Designing a minibinder for the nucleotidyltransferase domain-containing protein of Sphingomonas solaris

Target sequence: MLRRSPDPCAAVTFGAMCEQIKTAIAESLKSHPSVASAWGFGSFFRGEDYHDIDILVVIEATNGRLLDISRAIRTTLLRIEHTIGTSIDLIILTETEFESRPLRDMDQLVRITA

Starting binder: RRFYRRLRRFLRKFPDWPPGFPILRRELESLYREVQANPEEAEELIEDLDYFISEEFWEEIEEEEGEDYEELLENKERIKAALAEARERVAALQ

Folding the sequences together gives this model.
């Protein structure tokens, strides 16, 4: 009869790193009141080999200021790439676009913000 | 390099077409405005747009079989036309 314990250090180490990155992104987005929610997806958030971190930011509809708001969010997240040590691949959608579920893996999103 | 990454991810992560066209146009307008503010980046953006117009990219997509790529491929010519229009706008800045 074989008994094996899982390796809790390995799971905790990834979980702690993932939580640190989620926290950093959530904190940086607080300066953008148009952000309705933010989500992680892709290989990093699945715990797989990765080259970058995929982030989806959902923004409230704004009166024609969508491009300016998107640029500001992109600039904010570019500044933290150095801190987190990997590239962020950013997708920005409006709430209406998000509701249409346009991404390949909409069922695999990890919530970053409340 | 950064333009290449943005365009590649957009095209490979949005399999739902035609609904992707308004979002693609917004992304292309954003790239145009970045180059308008930094004209020295125009050649890089043109090179990256040319890659995604090219048969090399589309042959790679055709070899990746899956239900999600059918809509992308059905809209290939419209997508290439949007990319070509963006390319012409960027070239005109020079």
């Amino acid at each position: 009869m074989l008994r094996r314990s899982p390796d809790p250090c390995a799971a905790v180490t990834f979980g702690a790193m993932c939580e640190q990155i989620k926290t950093a992104i959530a904190e940086s987005l607080k300066s953008h009141p148009s952000v309705a929610s933010a989500w992680g997806f892709g290989s990093f958030f699945r715990g797989e080999d990765y080259h970058d971190i995929d982030i989806l930011v959902v923004i409230e509809a704004t009166n024609g200021r969508l491009l300016d708001i998107s640029r500001a969010i992109r600039t904010t997240l570019l500044r933290i790439e150095h801190t987190i040590g990997t590239s962020i691949d950013l997708i920005i959608l409006t709430e209406t676009e998000f509701e249409s579920r346009p991404l390949r893996d909409m069922d695999q999103l990890v919530r970053i913000t409340a | 390099r950064r333009f290449y990454r943005r365009l590649r991810r957009f095209l490979r992560k949005f399999p739902d077409w035609p609904p992707g066209f308004p979002i693609l146009r917004r992304e292309l307008e954003s790239l145009y405005r970045e180059v308008q503010a930094n004209p020295e980046e125009a050649e890089e953006l043109i090179e990256d747009l040319d890659y995604f117009i090219s048969e090399e990219f589309w042959e790679e997509i055709e070899e990746e079989e899956g239900e999600d790529y059918e809509e992308l491929l059905e809209n290939k010519e419209r997508i290439k036309a949007a990319l070509a229009e963006a390319r012409e706008r960027v070239a005109a800045l020079q």

Every structure here is predicted, and all binding outcomes are inferred from those structures rather than measured.

1. Q: How would you characterise the impact of R6->E, in the binder's first helix, on the bound state?
A: The bound state is predicted to be greatly destabilised. R6 lies against target R74 despite their shared charge. Glutamate might seem a better partner, yet the variant has no reliable pose, and the contacts do not explain why. The starting binder remains the template, the best design so far.

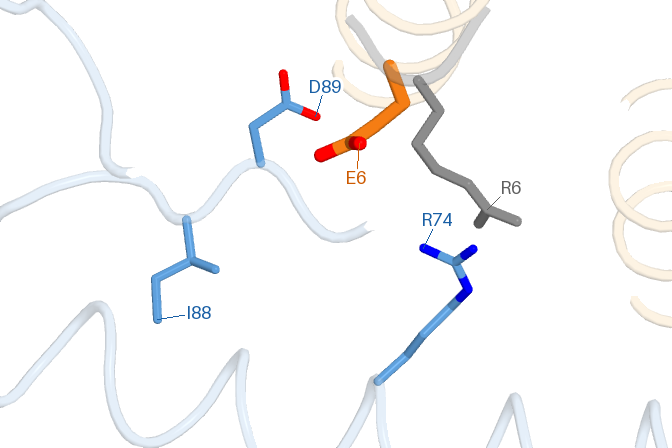
R6->E near target R74, I88 and D89, with the old side chain gray, the new one orange and target residues blue. Here and below, any dashes link polar atoms that lie close in one sampled model; some don't hold up in repeat predictions, and the text doesn't count them.

2. Q: Does K13->M in helix 1, together with E29->K in helix 2, weaken binding?
A: Yes, predicted binding falls sharply, and the pose becomes uncertain. In the template, K13 rests on target F41 and I91 and makes a backbone hydrogen bond with R104, while E29 touches target L67. Either mutation could be responsible, and neither is kept.

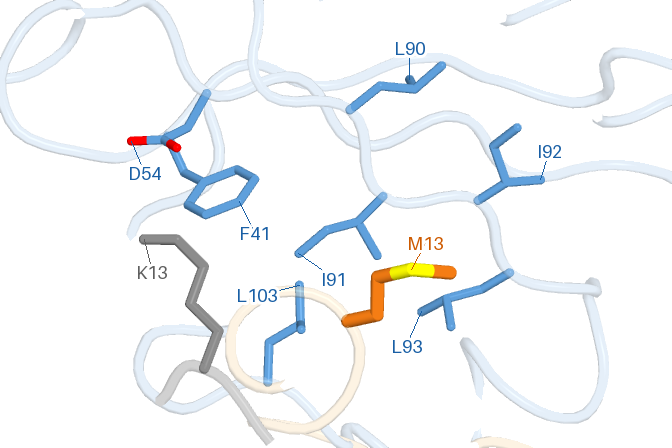
K13->M near target F41, D54 and I91, with the variant laid onto the earlier design's pose.

3. Q: Is S30->D, in helix 2, an upgrade over the template for binding?
A: No, it is predicted to be a sideways move. Serine only grazes target L67, whereas aspartate packs there and forms salt bridges with R71 and R74. Binder K13 and R26 each lose a packing contact, which may offset the gain. S30 stays.

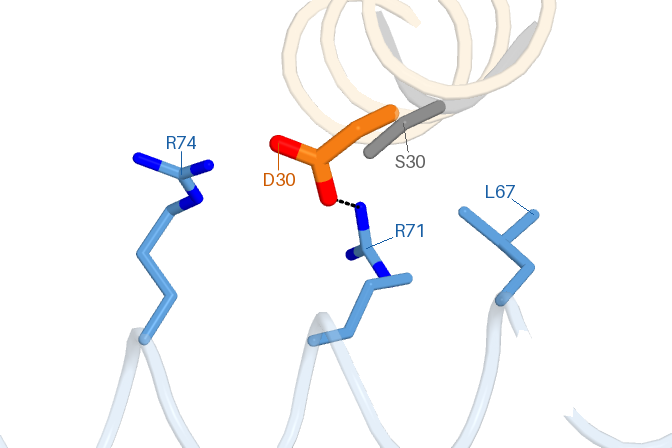
S30->D beside target L67, R71 and R74.

4. Q: With E27->K in helix 2, is binding tightened or loosened?
A: Greatly loosened, by the look of the prediction, which cannot place the binder with confidence. E27 forms a salt bridge with target R74, so lysine probably turns attraction into repulsion. E27 stays.

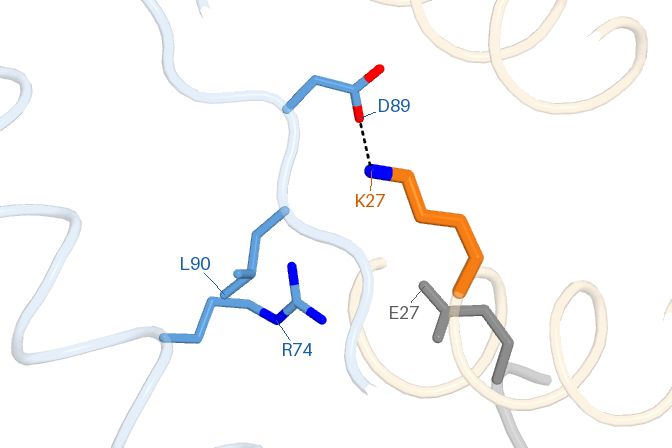
E27->K near target R74, D89 and L90.

5. Q: Does the R26->I variant still hold onto the target as well as before?
A: No, it is expected to hold on far less well, with no dependable pose. From helix 2, R26 packs against target L66 and L67, hydrogen-bonds to the I92 backbone and pairs with E97. Isoleucine can make neither polar contact, which likely explains the loss. R26 stays.

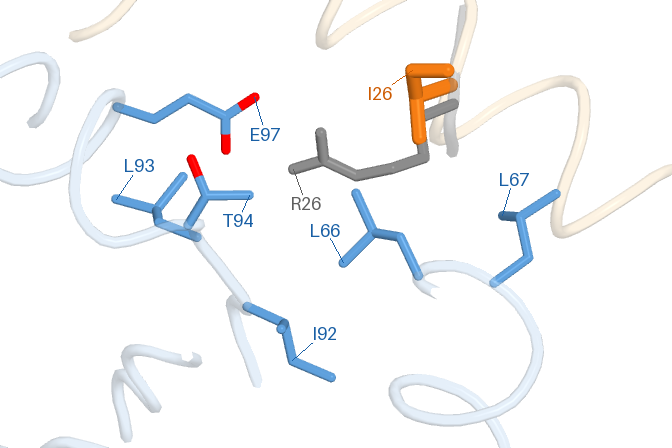
R26->I near target L66, L67, I92 and E97, with the variant laid onto the earlier design's pose.

6. Q: How would you characterise the impact of P19->K, in helix 2, on the bound state?
A: The modelled bound state is stabilised. Proline makes no lasting contact, while lysine lies against target S100 and hydrogen-bonds to its backbone, plausibly anchoring this end of the helix. Elsewhere, binder K13 gains a salt bridge with target D89, and binder F10 meets I91 as F14 leaves I91 and L93. This variant becomes the template.

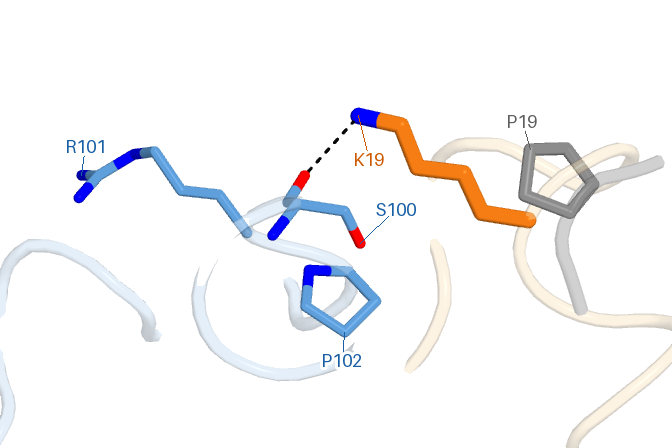
P19->K beside target S100, R101 and P102.

7. Q: Does F14->V, in the loop after helix 1, weaken binding?
A: Yes, the prediction is that it does. Phenylalanine covers target P102 and L103; valine touches I91 and L103 but misses P102. Binder F10 loses target I91, and K13 loses F41 and D89, suggesting that the larger ring helps seat its neighbours. F14 stays.

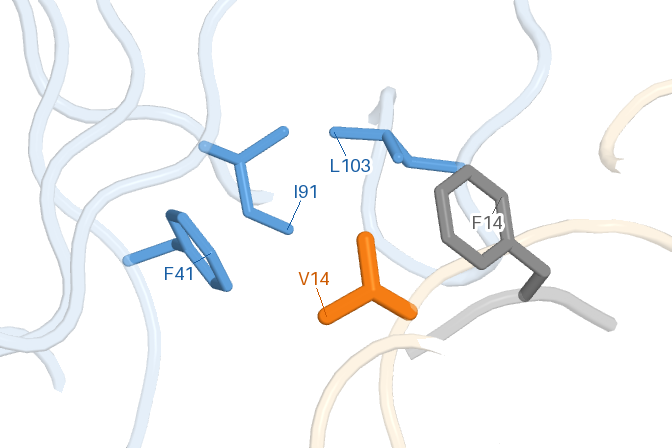
F14->V near target F41, I91 and L103, with the old binder laid onto the new pose.

8. Q: Is P15->G, in the same loop, an upgrade over the template?
A: Yes, it is a predicted upgrade. Proline's packing on target L103 and R104 gives way to backbone hydrogen bonds from both G15 and binder D16 to target P102. Glycine's flexibility and free backbone NH probably allow this pairing. Binder F14 regains target I91, although R9 loses salt bridges with D54 and D89. G15 joins the template.

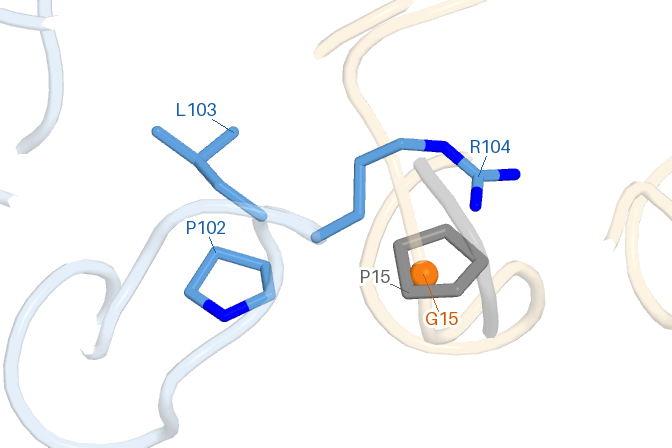
P15->G beside target P102, L103 and R104.

9. Q: With K13->H, is binding tightened or loosened?
A: Loosened, according to the prediction. Histidine preserves the packing on target F41 and I91 and the backbone bond with R104, but loses lysine's salt bridges with D54 and D89. Being shorter and mostly neutral, it seems less suited to this acidic patch. K13 stays.

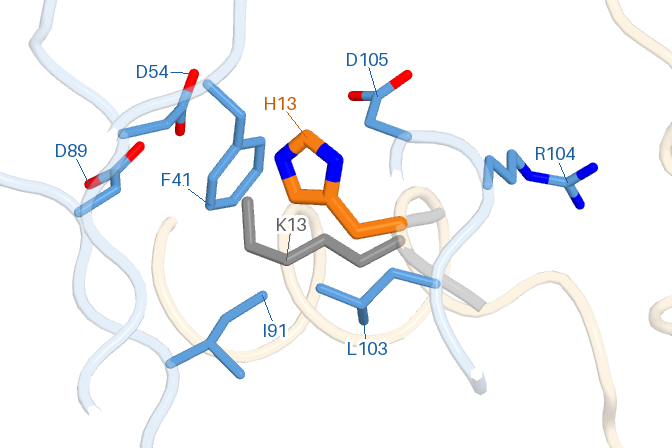
K13->H among target F41, D54, D89, I91 and R104.

10. Q: Does the variant with F10->M in helix 1 and F14->W in the loop hold on as well as before?
A: No, its predicted hold is weaker. Methionine only brushes target I91, where F10 packed. Tryptophan keeps P102 and L103 but trades I91 for L93, and binder K13 loses its bridge to target D89. Poorer coverage of I91 may matter, but the two mutations cannot be judged separately. Both are dropped.

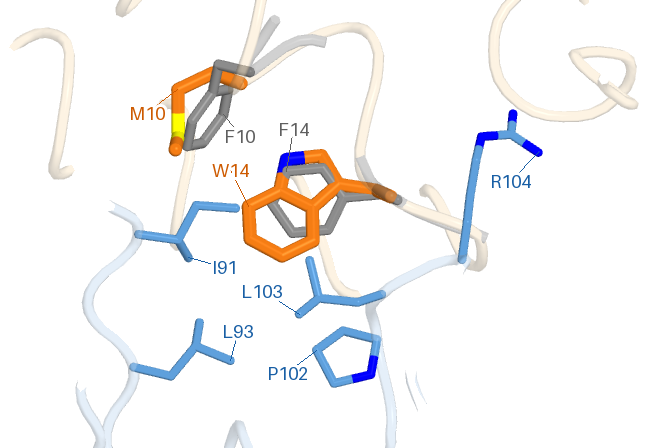
F10->M and F14->W near target I91, L93, P102 and L103.

11. Q: How would you characterise the impact of R6->V on the bound state?
A: The computed bound state is destabilised. Valine removes the like-charge pairing with target R74 but makes no steady contact of its own. Since glutamate also fares worse here, arginine's packing may outweigh any repulsion. R6 stays.

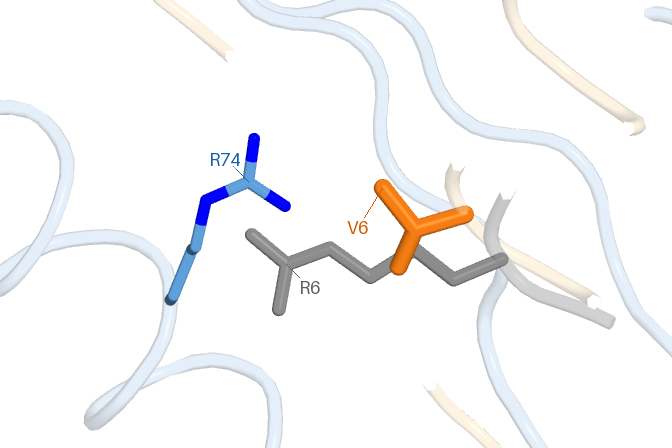
R6->V near target R74.

12. Q: Does combining I23->N and R26->M, both in helix 2, weaken binding?
A: Yes, predicted binding is much weaker, and no trustworthy pose emerges. I23 sits on target L93, E97 and P102, a largely nonpolar surface that probably suits asparagine poorly. Methionine, like isoleucine earlier, lacks R26's charged tip for target E97 and the I92 backbone. Either could account for the drop, and neither is kept.

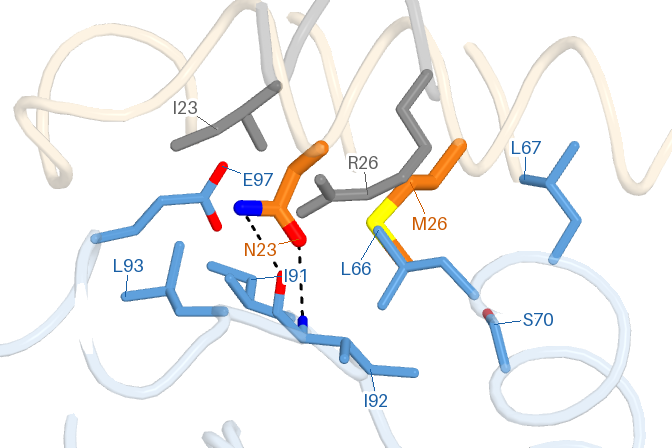
I23->N and R26->M near target L66, L67, I92, L93 and E97.

13. Q: Is K19->H with I23->L an upgrade over the template?
A: No, it is a large predicted downgrade. Histidine gives up lysine's contacts with target S100, while leucine keeps L93 and E97 but loses P102. Both losses fall on one target segment, though they do not fully explain so large a drop. The template is unchanged.

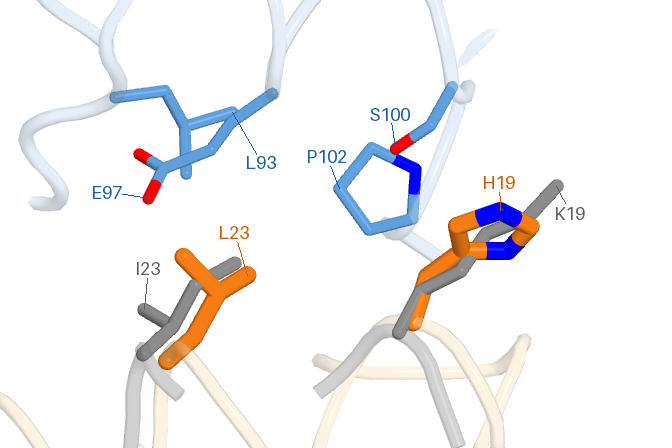
K19->H and I23->L near target L93, E97, S100 and P102.

14. Q: With R9->K in helix 1 and S30->L in helix 2, is binding tightened or loosened?
A: Tightened, going by the prediction. K9 retains arginine's packing on target D52 and D89 and its bridge to D52, and adds a bridge to D54. Leucine packs against target L67, S70 and R71, which serine hardly reaches, and binder R33 gains a bridge to target D68. Either mutation may drive the gain, and both enter the template.

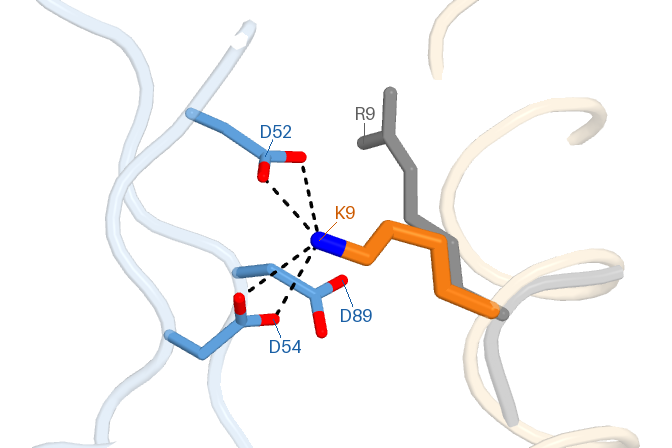
R9->K beside target D52, D54 and D89.

15. Q: Does the R33->Q variant still hold onto the target as well as before?
A: Yes, it is expected to hold about as well. From helix 2, R33 touches target L67 and pairs with target D68, but sits near positively charged R71. Glutamine exchanges all this for a hydrogen bond to R71, apparently an even trade. R33 stays.

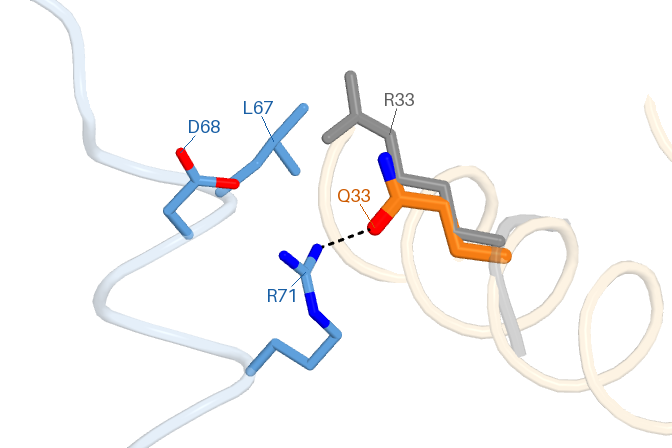
R33->Q beside target L67, D68 and R71.

16. Q: How would you characterise the impact of K9->L with E27->L on the bound state?
A: The bound state is predicted to be destabilised. L9 packs on target D89, L90 and I91 but cannot bridge to D52 or D54, and L27 loses the link to target R74. Binder K13 also trades its bridges to target D54 and D89 for one to D105. Lost charge pairing is a likely cause, though neither mutation is isolated. Both are dropped.

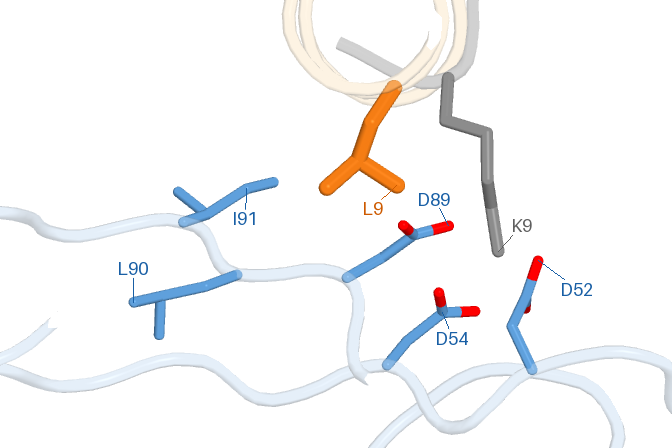
K9->L near target D52, D54, D89, L90 and I91.

The best design overall is variant 14, carrying R9->K, P15->G, P19->K and S30->L. It has a confidently modelled interface and far better predicted binding than the starting binder.

Final binder: RRFYRRLRKFLRKFGDWPKGFPILRRELELLYREVQANPEEAEELIEDLDYFISEEFWEEIEEEEGEDYEELLENKERIKAALAEARERVAALQ

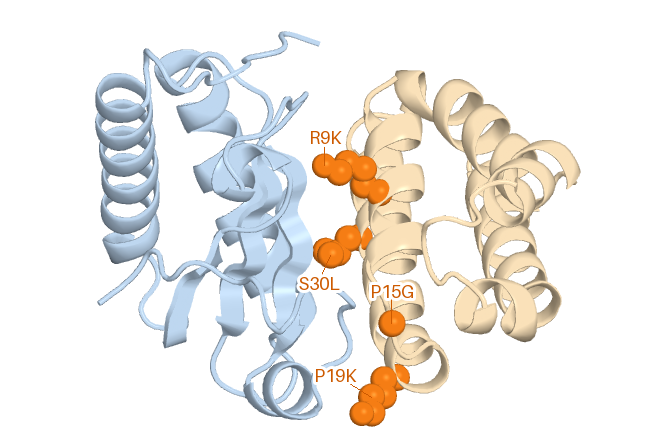
The whole final complex, with the target pale blue, the binder pale orange and side chains that differ from the start as orange spheres.

What does this target want from a binder? In helix 1, the predictions favor positive side chains at 9 and 13, facing target D52, D54 and D89, and arginine at 6 against R74. They favor phenylalanine at binder positions 10 and 14 over target I91, P102 and L103, with glycine at 15 so that the loop can pair with the P102 backbone.

In helix 2, they favor K19 reaching target S100, I23 on L93 and P102, R26 linking the I92 backbone with E97, and an acid at 27 facing R74. Leucine at 30 appears to suit target L67, although its gain comes only alongside K9. Position 33 accepts arginine or glutamine.

The predictions argue against replacing binder R6 with glutamate or valine, removing the charge at 13 or 26, shrinking F14 to valine, or reversing the charge at 27. An added salt bridge does not by itself promise better predicted binding, as S30->D shows.